Q: What surface of the target, a HEPN domain-containing protein from the Bacteroidota/Chlorobiota group, does this nanobody cover?

Target sequence: MNKSIDDLIKYRIERAFETLADARILADNSSWNSCINRLYYASFYCINALLIKNNIRTHTHNGCKSKFHAEFVKTGIIDKNFGKLYSDLFDWRQEGDYADFIAFDQTTVVPLLEQTENLIKAIEKLLK

Starting nanobody: DVQLVESGGGLVQAGGSLRVSCAASGRTSGTNIMGWFRQAPGKEREFVAAILLIGGLTYYADSVKGRFTISRDSAKNTVYLQMNSLKPEDTAVYYCAAGRMFVDSDGNLSRKYYYWGQGTQVTVSS

A: It covers the target's loop from T75 to D79 and the neighbouring helices, including K53, N54, A122, K125 and L126, mainly using CDR2 and CDR3. All structures and binding effects here are computed, not measured, and reflect how a structure prediction model rates the interface. Each step starts from the best design so far, the parent sequence.

Q: What does D104I in CDR3 do?

A: It is predicted to bind far more weakly. The aspartate only grazes target D79 and F82, and the variant has no reliable pose, so contacts don't explain the loss.

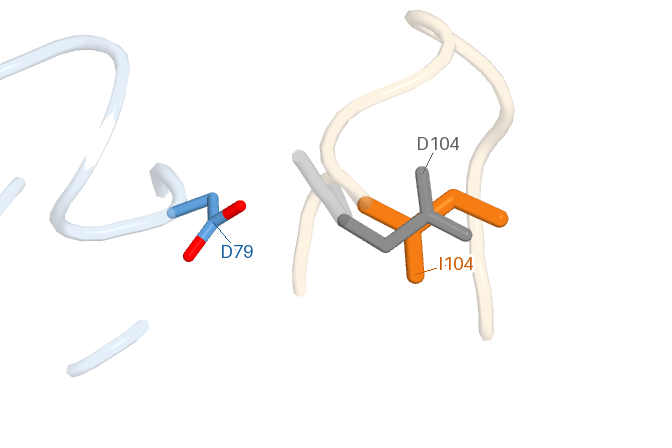
D104I near target D79, with the old side chain gray, the new one orange and target residues blue. Dashes in these pictures mark polar contacts in a single prediction; the text counts only contacts that most of the models share.

Q: And G55W in CDR2?

A: That swap is predicted to bind worse. The glycine brushes target N54, while the tryptophan variant cannot be placed confidently. There may be too little room for the ring.

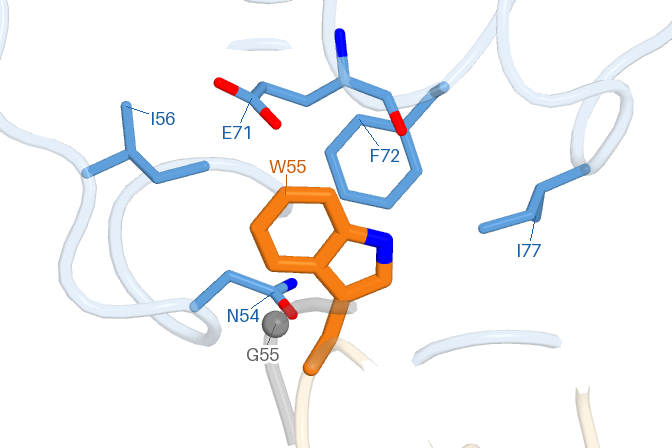
G55W with target N54, E71 and F72.

Q: How does S105D in CDR3 fare?

A: It is expected to reduce affinity sharply. The serine rests against target D79, and with aspartate the pose is uncertain. Repulsion between neighbouring acids is a plausible cause.

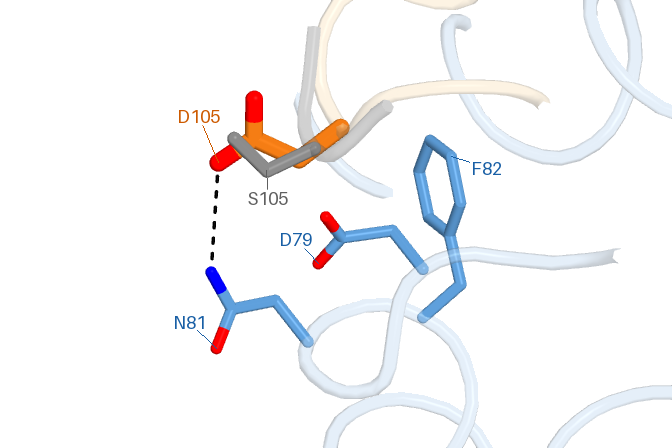
S105D with target D79, N81 and F82.

Q: What about L57Y in CDR2 with V103W and S105R in CDR3?

A: They come out far behind in the prediction, with no dependable pose. Binder L57 lies against target K53, N54 and L126. Binder V103 forms backbone-to-backbone hydrogen bonds with target I77 and D79 and nestles against A122 and L126. Larger rings might crowd these sites, but no single swap can be blamed.

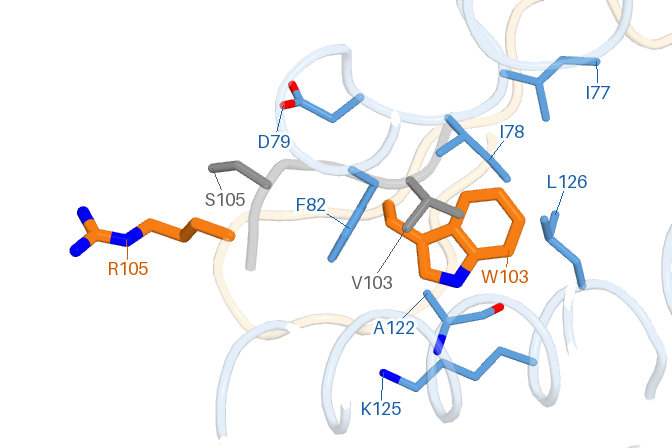
V103W and S105R overlaid on the parent pose, with target I77, D79, A122 and L126.

Q: And Y59I in CDR2 with F102L in CDR3?

A: The pair is predicted to diminish binding greatly. In the parent, the tyrosine hydrogen-bonds to target L126's backbone and the phenylalanine leans on target I77. The variant's placement is unclear. Isoleucine's side chain cannot make that bond, though either swap could be responsible.

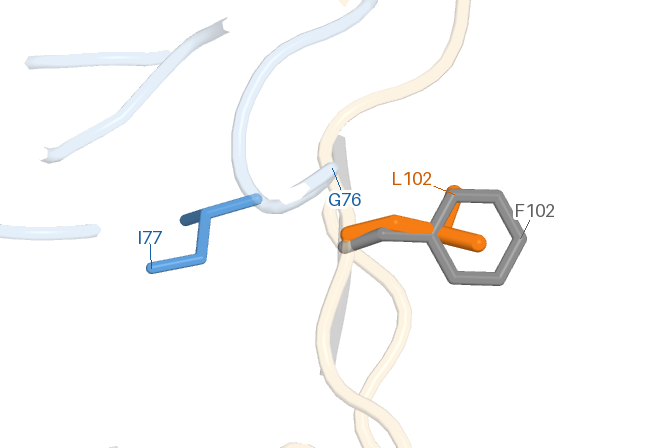
F102L with target G76 and I77.

Q: What happens with G56R in CDR2?

A: It is predicted to bind more tightly and becomes the parent sequence. Where glycine hardly reaches target N54, arginine makes a backbone hydrogen bond to it and lies along target N54 and N55. Its long, polar-tipped side chain probably suits these asparagines.

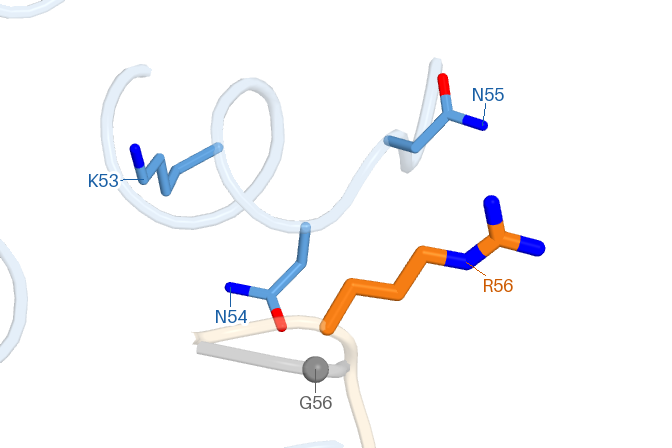
G56R with target K53, N54 and N55.

Q: What about R56G with V103I and R111E in CDR3?

A: This step is predicted to bind much worse, and no convincing pose emerges. It removes the arginine contacting target N54 and N55, enlarges the valine seated among target I78, F82, A122 and L126, and puts an acid near target K125 and K128. Any of these might contribute.

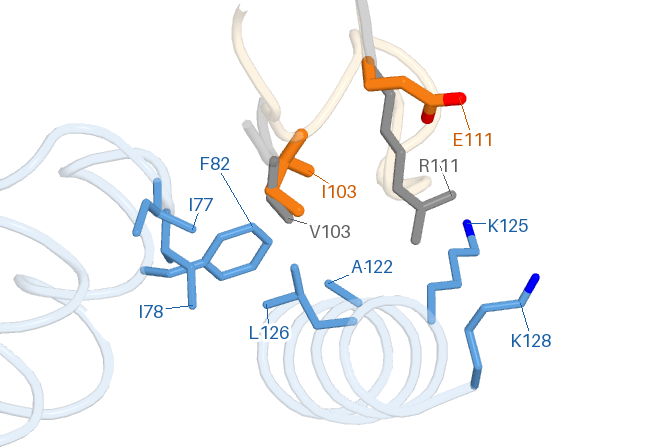
V103I and R111E overlaid on the parent pose, with target F82, A122, K125 and K128.

Q: And I54F in CDR2 with Y59R and S105D?

A: Together they are expected to reduce affinity greatly, leaving the pose unresolved. In the parent, binder I54 touches target T75, and binder Y59 bonds to target L126 and rests on L126 and K128. S105D already fares badly alone, so its partners are hard to judge.

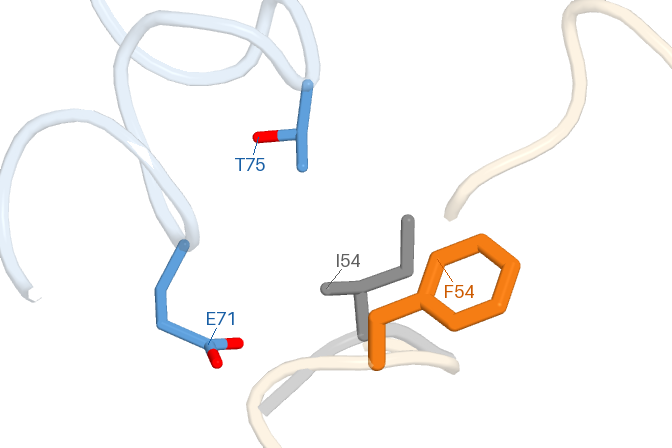
I54F overlaid on the parent pose, with target E71 and T75.

Q: How about N32H in CDR1, Y59D, and D106T in CDR3?

A: The variant is predicted to bind far more weakly and has no trustworthy placement. Binder N32 only skims target I77, as binder D106 does target F82 and N118. Losing the tyrosine's hydrogen bond is a possible cause, but is not isolated.

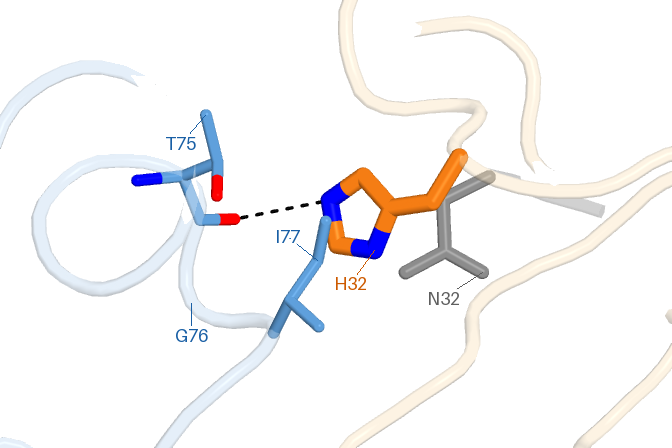
N32H with target T75, G76 and I77.

Q: What does I54V do?

A: It comes out about level in the prediction, so the parent sequence stays. Both side chains sit against target T75, suggesting that isoleucine's extra carbon adds little.

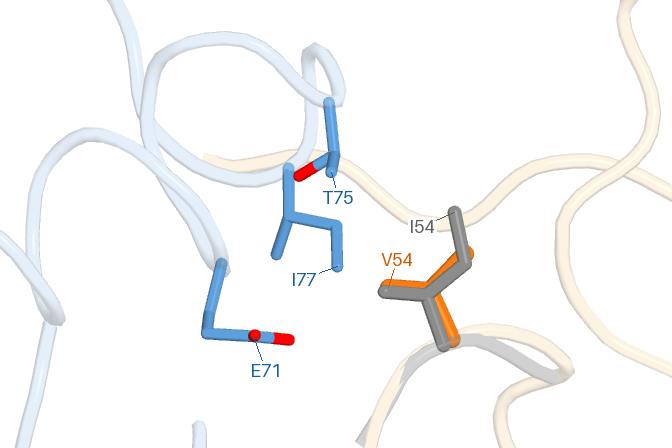
I54V with target E71, T75 and I77.

Q: And T31I in CDR1 with S105W?

A: They are predicted to boost binding, and both carry forward. Serine lies against target D79, whereas tryptophan makes a backbone hydrogen bond there and spreads its broad ring over target N81, F82 and Q115. Binder I54 also gains contact with target E71, and binder F102 with target D79, while binder V103 loses target I78. Binder position 31 has no lasting contact either way, so tryptophan is the likelier contributor.

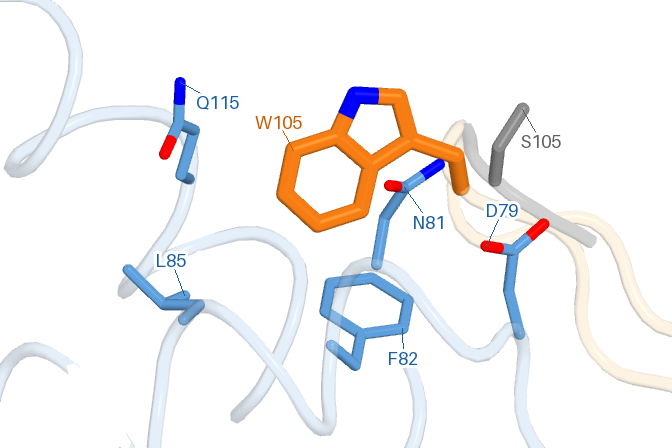
S105W with target D79, N81, F82 and Q115.

Q: What about I54V, F102H and D106S?

A: This step comes out ahead in the prediction and becomes the parent sequence. Histidine keeps phenylalanine's contact with target D79 and adds a hydrogen bond to target G76's backbone, so a polar ring may suit this loop. Valine still meets target E71 and T75, and binder position 106 has no stable contact before or after. Binder G55 gains a backbone hydrogen bond to target E71 and binder L57 reaches target F72, though binder W105 loses its bond to target D79. The credit cannot be divided.

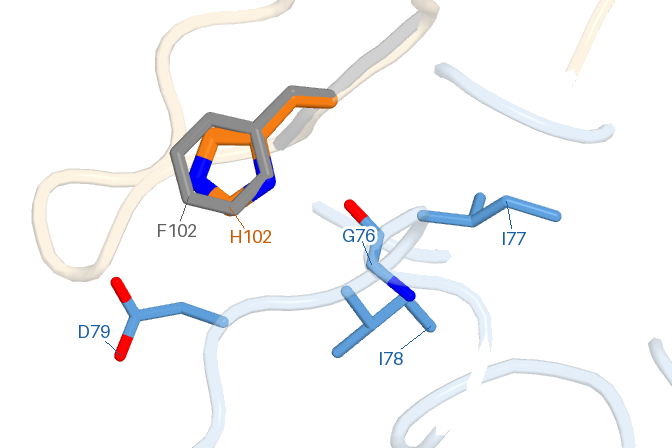
F102H with target G76, I77 and D79.

Q: How do W105S, N108Y and L109E in CDR3 fare?

A: They are predicted to bind far worse, with an uncertain pose. The ring covering target N81, F82 and Q115 is gone. So are the leucine resting on target K125 and the asparagine grazing it.

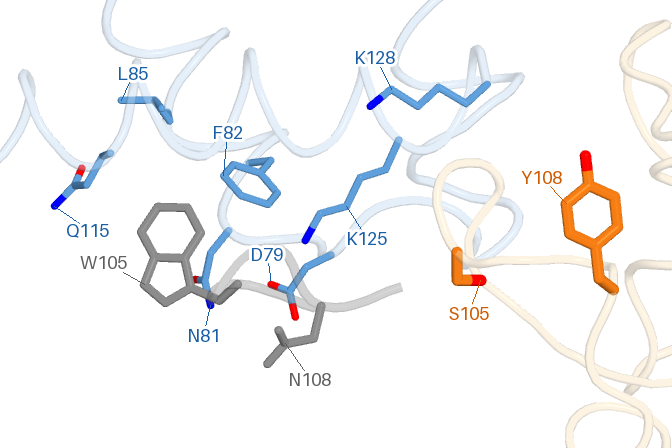
W105S and N108Y overlaid on the parent pose, with target N81, F82, Q115 and K125.

Q: And just W105S with L109E?

A: That pair is predicted to diminish binding sharply. Serine only brushes the tryptophan's patch, and glutamate scarcely reaches target K125 despite their opposite charges. Binder H102 gains a hydrogen bond to target D79, but CDR2 loses its bond to target E71 and its contact with target F72.

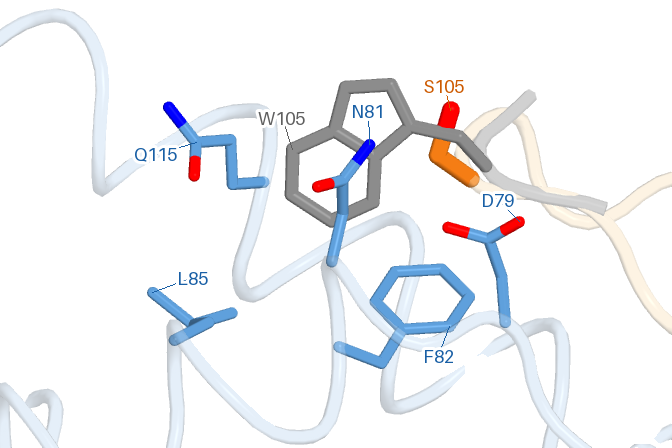
W105S with target N81, F82 and Q115.

Q: What about M101F in CDR3 with W105S and N108Y?

A: They come out far behind in the prediction. Phenylalanine keeps methionine's contact with target L126 and adds I77, but serine trades the tryptophan's patch for target D79, and tyrosine loses asparagine's faint touch on target K125. CDR2 again loses those links to target E71 and F72. New contacts from binder L57 to target L126 and binder H102 to target D79 apparently don't compensate.

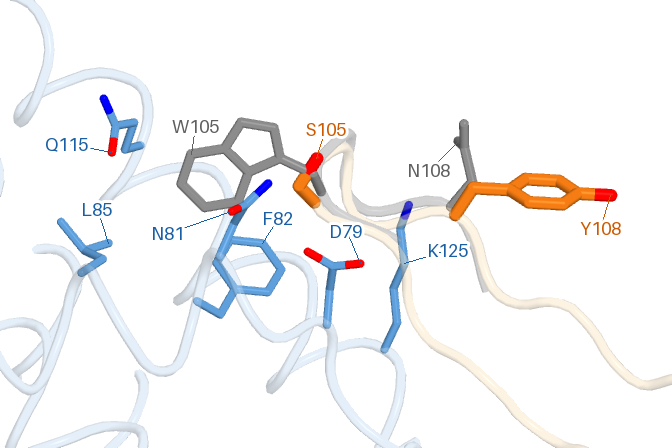
W105S and N108Y with target D79, F82, Q115 and K125.

Q: And L52R, G55R and R56P in CDR2?

A: The variant is predicted to bind much more weakly. Binder R52 stays on target I77 and hydrogen-bonds to target E71's backbone, while binder R55 meets target I56 and replaces glycine's backbone bond to E71 with a salt bridge. But proline gives up target N54 and N55, and hydrogen bonds vanish from binder N32, L57 and Y59 to target T75, N54 and L126, respectively. Those scattered losses probably outweigh the new charge pair.

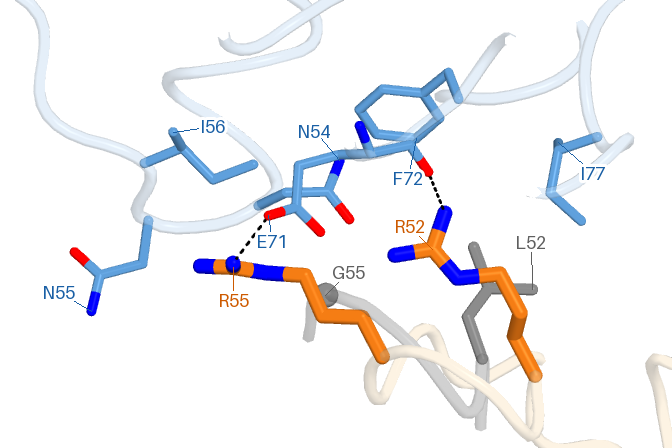
G55R and L52R with target I56, E71 and I77.

Q: What does W105S do alone?

A: It is expected to reduce affinity. Close contact with target N81, F82 and Q115 gives way to glancing ones, and binder L57 loses target F72, although binder H102 gains a bond to target D79. This isolates the tryptophan's value. The drop is larger when L109E accompanies it, suggesting that leucine matters too, perhaps by fitting the hydrocarbon stem of target K125.

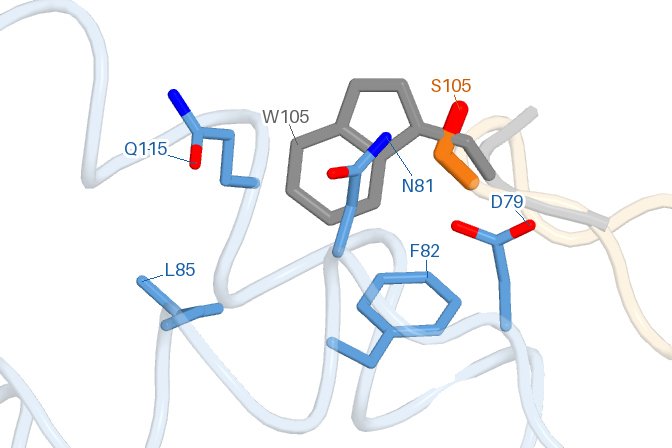
W105S with target D79, N81, F82 and Q115.

Q: And V54I with R100I and D104K in CDR3?

A: They are predicted to bind much worse. Binder position 54 keeps target T75 but loses E71, position 100 loses its light touch on target G76, and position 104 still only grazes target D79 and F82. Binder G55, L57 and L109 lose target E71, F72 and K125, respectively, while binder H102 gains a bond to target D79 and binder V103 regains target I78. No single cause stands out.

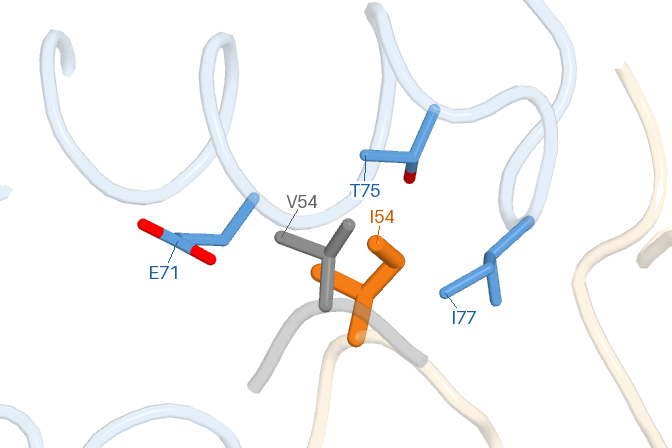
V54I with target E71, T75 and I77.

Q: Which design is best overall?

A: The one carrying T31I, I54V, G56R, F102H, S105W and D106S. It is predicted to bind far more tightly than the start, with a confidently modelled interface.

Its sequence: DVQLVESGGGLVQAGGSLRVSCAASGRTSGINIMGWFRQAPGKEREFVAAILLVGRLTYYADSVKGRFTISRDSAKNTVYLQMNSLKPEDTAVYYCAAGRMHVDWSGNLSRKYYYWGQGTQVTVSS

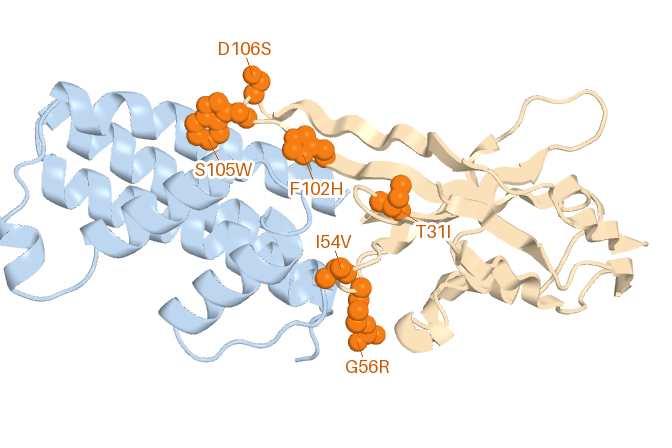
The final complex, with the target pale blue, the binder pale orange and changed side chains as orange spheres.

Q: What does this target want from a binder?

A: The predictions favor a CDR3 with a compact valine at 103 pairing with the target loop's backbone, tryptophan at 105 covering target N81, F82 and Q115, and leucine at 109 against target K125. In CDR2 they favor arginine at 56 along target N54 and N55, glycine at 55, and valine or isoleucine at 54. Binder Y59 and H102 supply rings that hydrogen-bond to the target's backbone, though they, like binder V103, are only varied alongside other swaps.

The predictions argue against aspartate at binder position 105, tryptophan at 55, glutamate at 109 and, for unclear reasons, replacing binder D104. They also disfavor new contacts that come at the cost of several existing hydrogen bonds.